# Shaping a minibinder against a Shewanella transcriptional repressor

The target is a transcriptional repressor from Shewanella, or possibly one domain of it. Its binding site is largely helical, with leucine, isoleucine and valine side chains lying among charged and polar ones.

Target sequence: MTGKNLDLLREVVKKCEEKGINLTSKRKKVLIVLQEHDVPLSAYEIADVLKQSLGESLPIMSIYRMLDFLIQEQLVHKLLTVNKYIACHHVCDHHIHNQFLICNTCQKVTEIALPTALVEQLQLNVSQAEFTLSSPQLELAGWCHECQQQHNS

Starting minibinder, 65 residues: DSNLSKEERIEKTRKKYKKAMKKGNSVYAGLYAIELLDIFKDDNLEEFEKLLKEVAKEVKEEKKQ

Modelled complex:
Amino acid sequence: MTGKNLDLLREVVKKCEEKGINLTSKRKKVLIVLQEHDVPLSAYEIADVLKQSLGESLPIMSIYRMLDFLIQEQLVHKLLTVNKYIACHHVCDHHIHNQFLICNTCQKVTEIALPTALVEQLQLNVSQAEFTLSSPQLELAGWCHECQQQHNS
Amino acid sequence: DSNLSKEERIEKTRKKYKKAMKKGNSVYAGLYAIELLDIFKDDNLEEFEKLLKEVAKEVKEEKKQ
Repeated sequence: MTGKNLDLLREVVKKCEEKGINLTSKRKKVLIVLQEHDVPLSAYEIADVLKQSLGESLPIMSIYRMLDFLIQEQLVHKLLTVNKYIACHHVCDHHIHNQFLICNTCQKVTEIALPTALVEQLQLNVSQAEFTLSSPQLELAGWCHECQQQHNS
Repeated sequence: DSNLSKEERIEKTRKKYKKAMKKGNSVYAGLYAIELLDIFKDDNLEEFEKLLKEVAKEVKEEKKQ
């Protein structure tokens, strides 16, 4: 646990307070669990970590409600292809144009910006099927740098 | 327990935080830091920060042995 993680949490708490939003102790704990893990976690995995570390046996519906709140506040993302959650590591909290790169081997997730021009081309392409995107969030599978070195050797 | 004094809760959680820091378990360390923050609340943030720095220094010194 470094001072960087505490500074990040403190900054998030301050921004929430400026919005009049109460980031309760339990919500902070869920966020820290996600921030400190290298891989996405399911709601059940989050509950298990809290039970093993703190002895807190939270109902799974309570975990889901806290995750819904954190997603609404743009502090957490739900990855639909794996049905798991990650913490947002960006202070700006803009998730309008995100690409999530999920490593097939280590499960680590890299978030990169989706350029506006690419979003426009994607929307044009899907309109050919008379389809409208609700969110231009992309989840793409592949191999991270570390796993490419093992996989391509 | 519910009957522990504030000082006893701080010392109990401090030991858990130190153990997590020694093992490099950043998840558990973060969770125990949040529990310490709850005990100190807004009125004692300076003491909270001092405690975390003291534990980090202790862990570093013990690795030199």

The binder's second helix supplies most of the starting interface, meeting target residues that include K29, I32, V33, S53 and L54. Nothing here is measured in a laboratory: the structures and the effects of mutations all come from computer prediction. Mutations are always in the binder, and each mutant is built from, and compared with, the best design so far.

## The binding face of helix 2

The first mutant combines Y28I, L31T, I34H and D38A. Binder Y28 rests against target S53, L31 against target K29, V33, L50 and L54, and I34 against target L9, K28, K29 and I32, while D38 hydrogen-bonds to target S25. Predicted binding is far weaker, and the binder has no reliable placement. Polar side chains at 31 and 34 probably suit this greasy surface poorly, though no single mutation can be blamed.

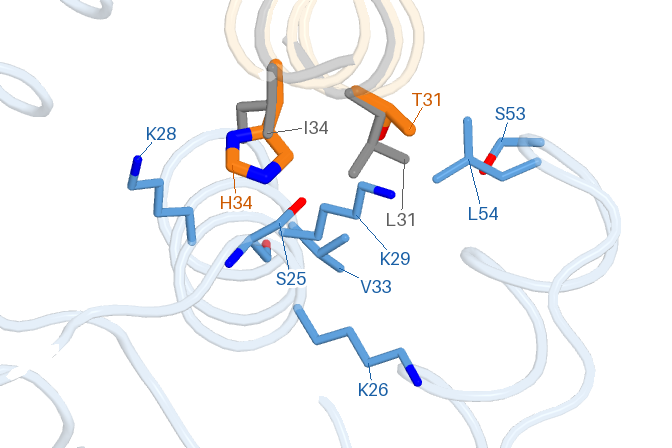
I34H and L31T laid onto the earlier pose, with old side chains gray, new ones orange, and target residues including K28, K29, V33 and L54 blue. Throughout, dashed lines are the polar contacts of just the one model drawn; the text goes by what most predictions agree on, which may be fewer bonds.

Y32D and E35P replace two neighbors of target L54. Binder Y32 also hydrogen-bonds to the backbone of target S53, and E35 forms a salt bridge with target K29. The pair is predicted to impair binding severely, leaving the complex unresolved. Aspartate lacks tyrosine's reach, and proline, which has no backbone amide hydrogen, may distort the helix.

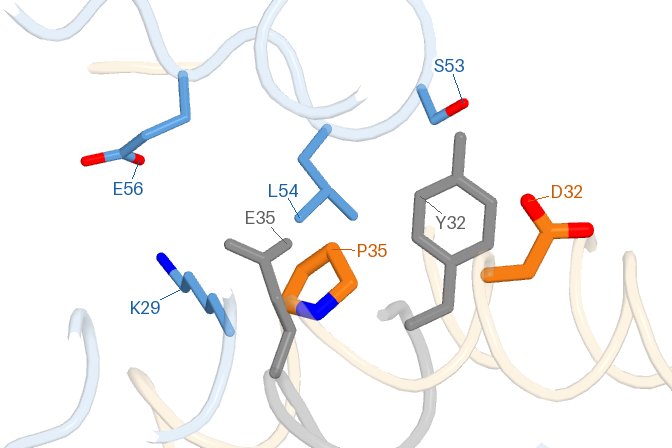
E35P and Y32D beside target K29, S53, L54 and E56.

Next come S26A, V27A, A29Y and L52M. Binder S26 hydrogen-bonds to target E36, and V27 meets target V33, E36 and H37. Binder A29 has no steady partner, while L52, in helix 3, grazes target L6. Predicted binding is much weaker, with no dependable geometry. Losing a hydroxyl and trimming the valine may loosen this end of helix 2.

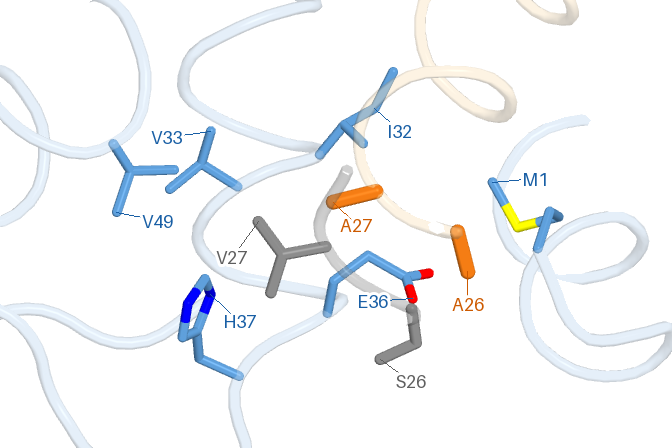
V27A and S26A near target V33, E36 and H37.

Another mutant carries S26N, G30S, L31V and L37E. Besides the hydrogen-bonding S26 and the well-surrounded L31, it alters binder G30 and L37, which only brush target I32 and K28, respectively. These mutations are predicted to impair binding greatly, and the new contacts cannot be trusted. One possible cause is valine, which is shorter than leucine and less comfortable in a helix.

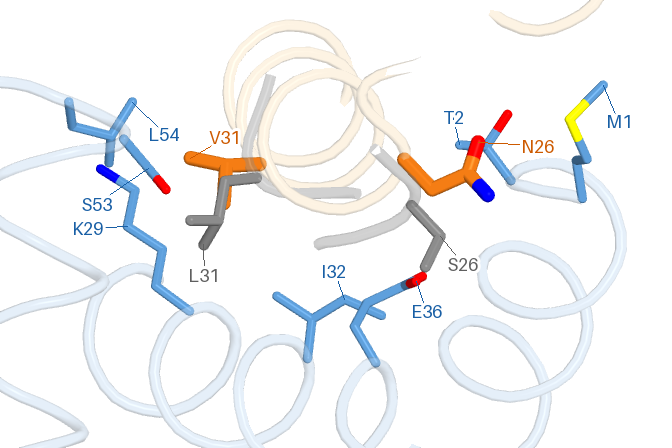
L31V and S26N with target K29, I32, E36 and L54.

V27T, Y32F, I34V and E35F run along the same face, altering residues that touch target H37, S53, I32 and K29, respectively. Predicted binding is far weaker, and no clear bound arrangement emerges. Phenylalanine has neither tyrosine's hydroxyl nor glutamate's charge, so the loss of polar links to target S53 and K29 may contribute.

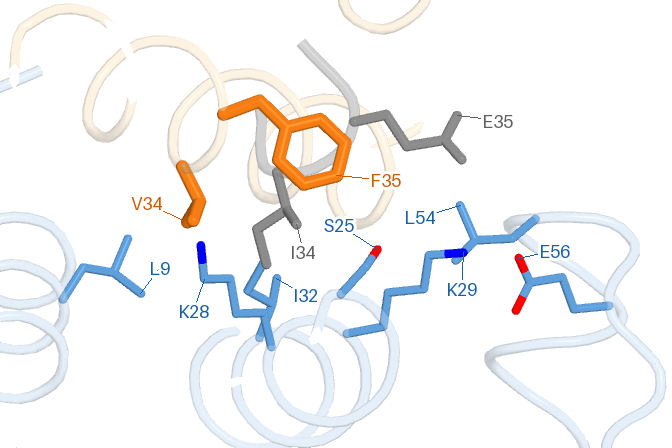
I34V and E35F near target K28, K29, I32 and L54.

A29Y and Y32K change an alanine without a stable contact and the tyrosine that lies against target S53 and L54. The result is much weaker predicted binding, with the binder's position uncertain. A flexible, charged lysine may substitute poorly for the ring, or the added bulk at binder position 29 may be hard to accommodate.

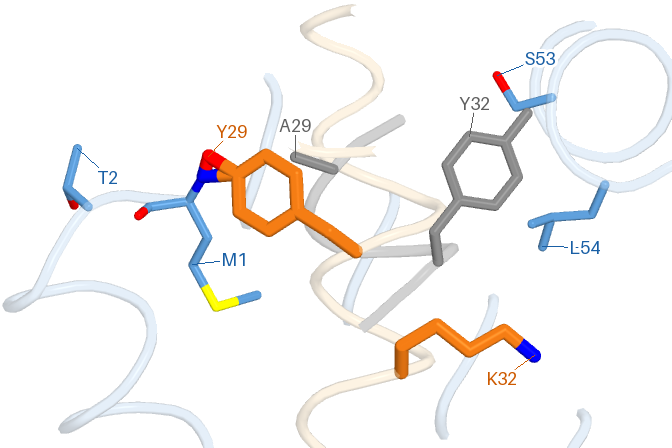
A29Y and Y32K with target M1, T2, S53 and L54.

## Around the target's V33, L50 and L54

Y17F alters a helix 1 residue that touches target M1, and its companion L31E alters the leucine lying against target V33, L50 and L54. Together they are predicted to impair binding heavily, and the model cannot place the binder with confidence. Burying a carboxylate among hydrocarbons is costly, which makes L31E the likelier cause, although it is not tested alone.

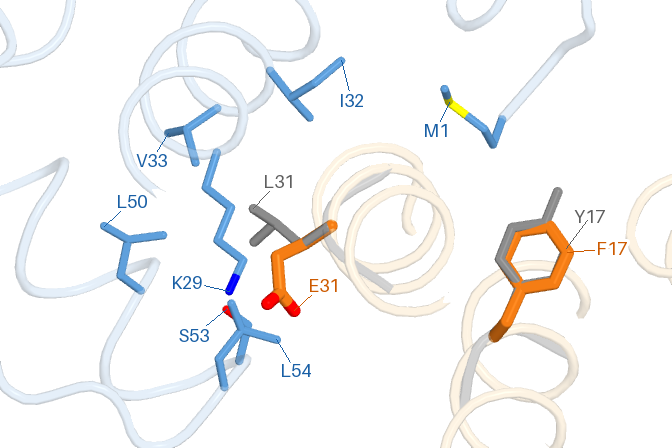
L31E and Y17F laid onto the earlier pose, near target M1, V33, L50 and L54.

Y28N and L31Y replace the tyrosine beside target S53 and that same leucine. Predicted binding is weaker. The binder shifts, so that N28 meets target L54, while Y31 hydrogen-bonds to target S25 and leans on target K28 and K29. Binder N25 takes over from Y32 in bonding to the target S53 backbone. The larger ring at 31 may not fit where leucine sat, and the new contacts apparently fail to compensate.

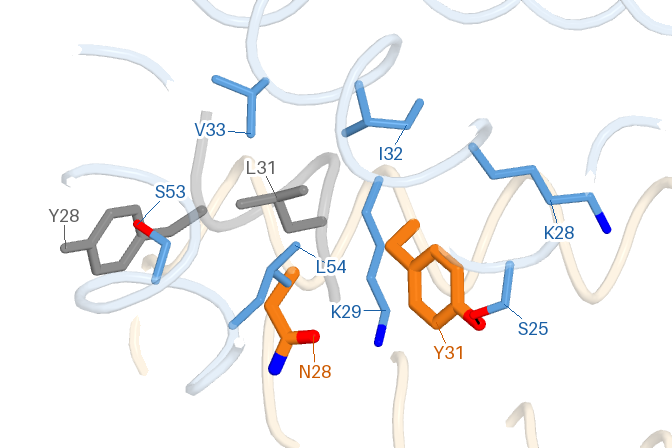
L31Y and Y28N among target S25, K28, K29, S53 and L54.

G30L adds a side chain where glycine skims target I32, and L31M exchanges the neighboring leucine, with its broad hydrophobic contact, for an unbranched residue. Predicted binding is far weaker, without a credible complex. Leucine may crowd position 30, or methionine may fill the space at 31 less snugly.

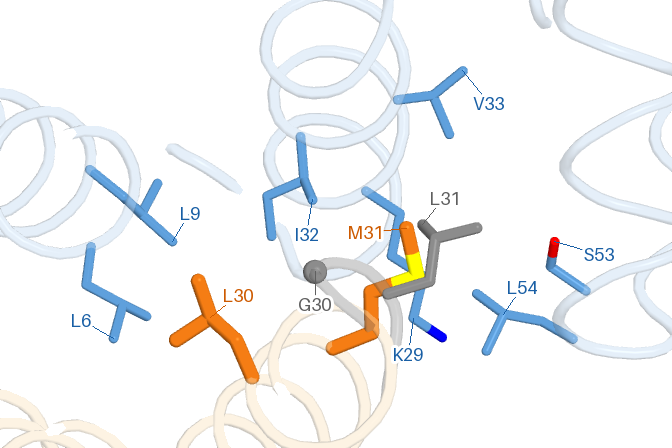
L31M and G30L near target L9, K29, I32 and V33.

## Where helices 2 and 3 meet the target

The next mutant joins Y28F and I34V in helix 2 with F48M and E49D in helix 3. Binder Y28 touches target S53, I34 touches target L9, K28, K29 and I32, F48 has no lasting contact, and E49 pairs with target R10. This set is predicted to improve binding, and all four mutations are carried forward into the best design so far.

Binder F28 now reaches target Q52 as well as S53, and V34 keeps target K29 and I32. Binder M48 lightly touches target L6 and R10, while D49 preserves the salt bridge. Elsewhere, binder A33 settles against target L6, L37 meets target R10, and D38 gains a salt bridge with target K28. The smaller valine may let helix 2 sit closer, but the gain belongs to the group.

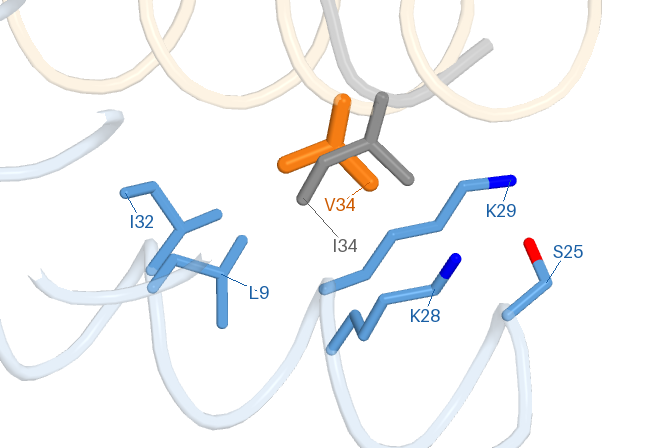
I34V with target L9, S25, K28, K29 and I32.

S26N, G30Q, A33F and M48S are made on this new background. Binder A33 lies against target L6, while S26, G30 and M48 make only glancing contacts, including target E36, I32 and R10, respectively. Predicted binding is much weaker, and the binder's placement is unclear. Large side chains at 30 and 33 could hold the helix away from the target.

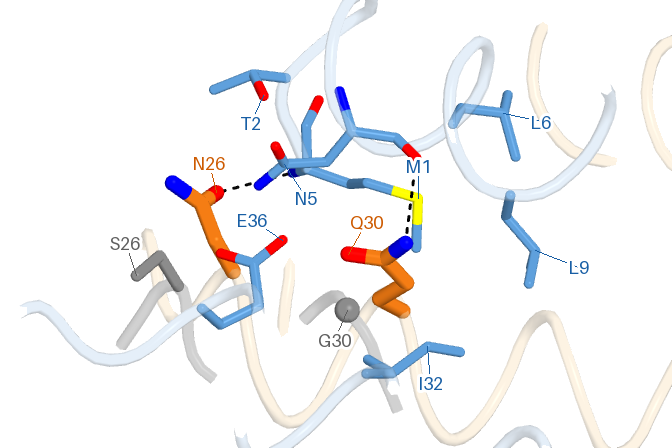
G30Q and S26N near target T2, L6, I32 and E36.

L31K and E35Q change the leucine now surrounded by target K29, I32, V33, L50 and L54, and the glutamate paired with target K29. They are predicted to impair binding sharply. The binder adopts a different pose, in which both new residues touch and hydrogen-bond to target S53. Adding a positive charge near target K29 while removing its acidic partner probably disfavors the original fit.

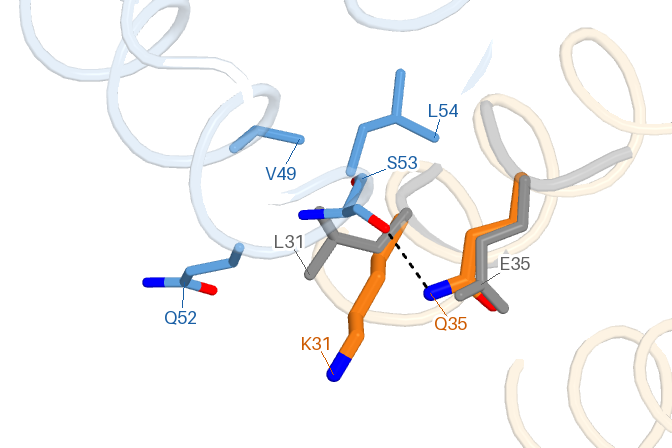
L31K and E35Q, with the old binder laid onto the new pose beside target V49, Q52, S53 and L54.

S26G, L31M, Y32F and A33S affect a faint contact with target E36, the leucine's hydrophobic cluster, the hydrogen bond to target S53 and the contact with target L6. Predicted binding is far weaker, with no trustworthy structure to inspect. Methionine at 31 and phenylalanine at 32 look conservative, but changes in shape and the loss of a hydroxyl may add up.

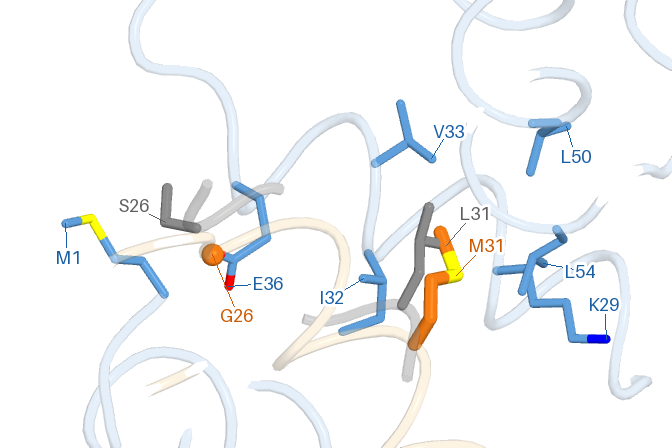
L31M and S26G with target V33, E36, L50 and L54.

In the mutant V27S, L31M, L37E and D49W, the original V27 and L31 both touch target V33, while L37 and D49 both engage target R10. The combination is predicted to impair binding severely, and its contacts remain undetermined. Tryptophan cannot keep the salt bridge, and serine and glutamate offer less nonpolar surface, so several losses may contribute.

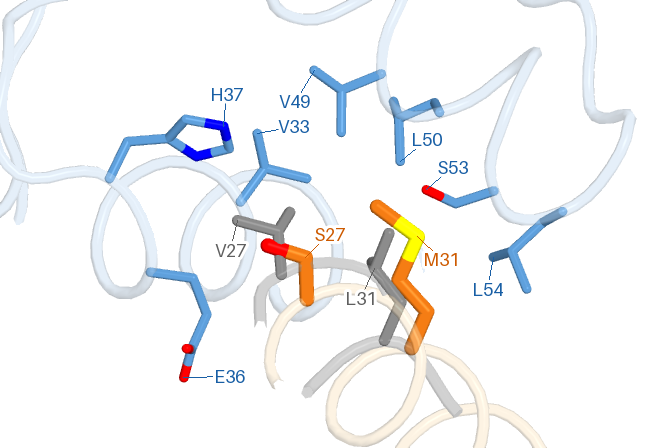
L31M and V27S near target V33, E36, H37 and L50.

## Helix 2 beside the target's S53, E36 and R10

F28S and A33G shrink the ring lying against target Q52 and S53 and the alanine against target L6. Predicted binding is essentially unchanged, and neither mutation is kept. Both new residues retain only faint contact, and binder V27 loses target V33 and E36. However, binder V34, E35 and L45 gain packing against target K28, K29 and R10, respectively, which may offset the losses.

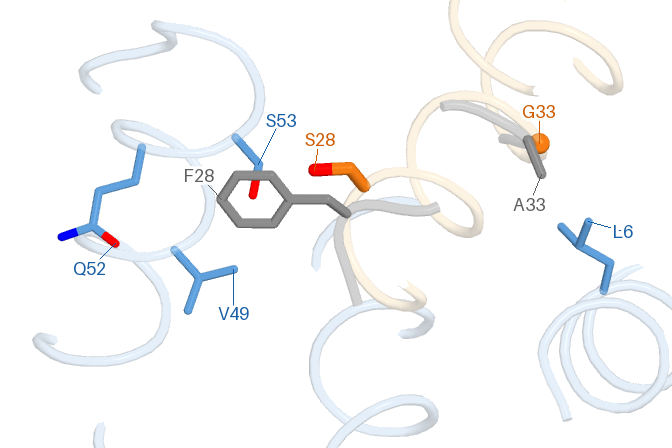
F28S and A33G with target L6, V49, Q52 and S53.

G30S and L37M replace the glycine that brushes target T2 and I32 and the leucine beside target R10. Predicted binding is stronger, so both mutations join the best design so far. Binder S30 fits against target I32 and E36 and hydrogen-bonds to the latter. Binder M37 keeps the contact with target R10, and D38 settles against target S25, although V27 loses target V33.

Serine seems small enough to fit while offering a hydroxyl to the carboxylate, but its effect is not separated from that of L37M. G30S also appears in the earlier mutant with S26N, L31V and L37E, whose much weaker predicted binding may therefore reflect those companions or the different background.

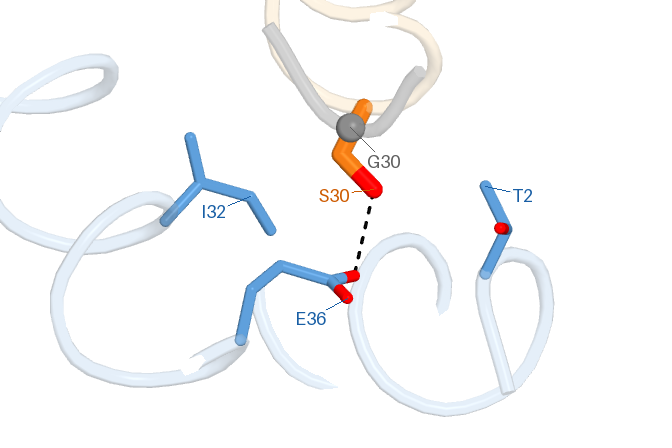
G30S beside target T2, I32 and E36.

F28L, S30K, Y32F and V34T follow. Both of the old aromatic residues touch target S53, S30 bonds to target E36, and V34 meets target K29 and I32. The set is predicted to impair binding greatly. In a shifted pose, binder K30 forms a salt bridge with target E36 and hydrogen bonds to target Q35 and the N5 backbone. Binder L28 moves to target L54 and T34 to target K28, but F32 has no steady contact and L31 loses target V33 and L50. The added polar links probably cannot repay the lost hydrophobic packing.

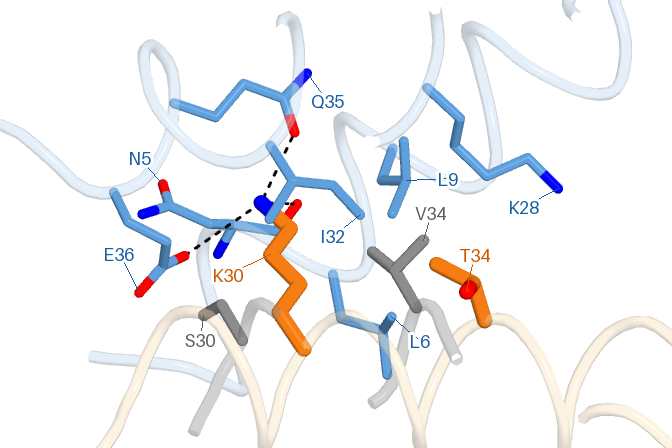
S30K and V34T among target N5, K28, I32, Q35 and E36.

L31N, M37I, D42H and L52I extend from helix 2 into helix 3. Binder L31 occupies the hydrophobic cluster, M37 touches target R10, the loop residue D42 lies near the like-charged target E17, and L52 grazes target L6 and R10. Predicted binding is far weaker, and the bound geometry is unreliable. Any relief of repulsion at 42 is plausibly outweighed by placing a polar amide at 31.

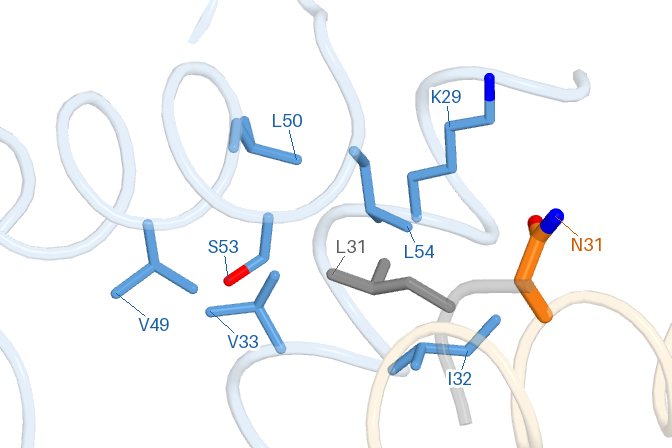
L31N with target K29, I32, V33, L50 and L54.

## The assembled interface

The best design overall carries Y28F, G30S, I34V, L37M, F48M and E49D. Its predicted binding is stronger than that of the starting design, and its interface is modelled with confidence.

Final sequence: DSNLSKEERIEKTRKKYKKAMKKGNSVFASLYAVELMDIFKDDNLEEMDKLLKEVAKEVKEEKKQ

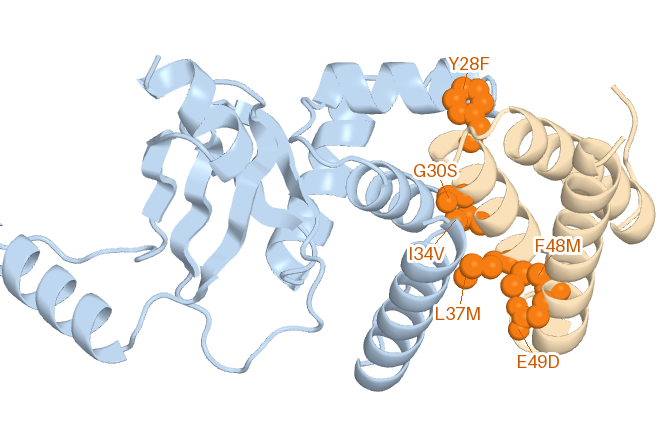
The whole final complex, with the target pale blue, the binder pale orange and the side chains that differ from the start as orange spheres.

The predictions favor a helix that presents leucine at binder position 31 to target K29, I32, V33, L50 and L54. Every mutant replacing it has weaker predicted binding, as does every mutant replacing binder Y32 or E35, although none of these changes is tested alone. Tyrosine at 32 offers a hydrogen bond to the target S53 backbone, and acidic residues at 35, 38 and 49 pair with target K29, K28 and R10, respectively.

Around this center, the predictions favor serines at binder positions 26 and 30 facing target E36, compact hydrophobic residues at 27 and 34, and a nonpolar chain such as methionine at 37. Position 28 appears more tolerant, and 33 accepts alanine or glycine. They argue against polar or charged residues at 31, bulk at 30 or 33, proline within helix 2, and new polar contacts gained at the expense of the central hydrophobic fit.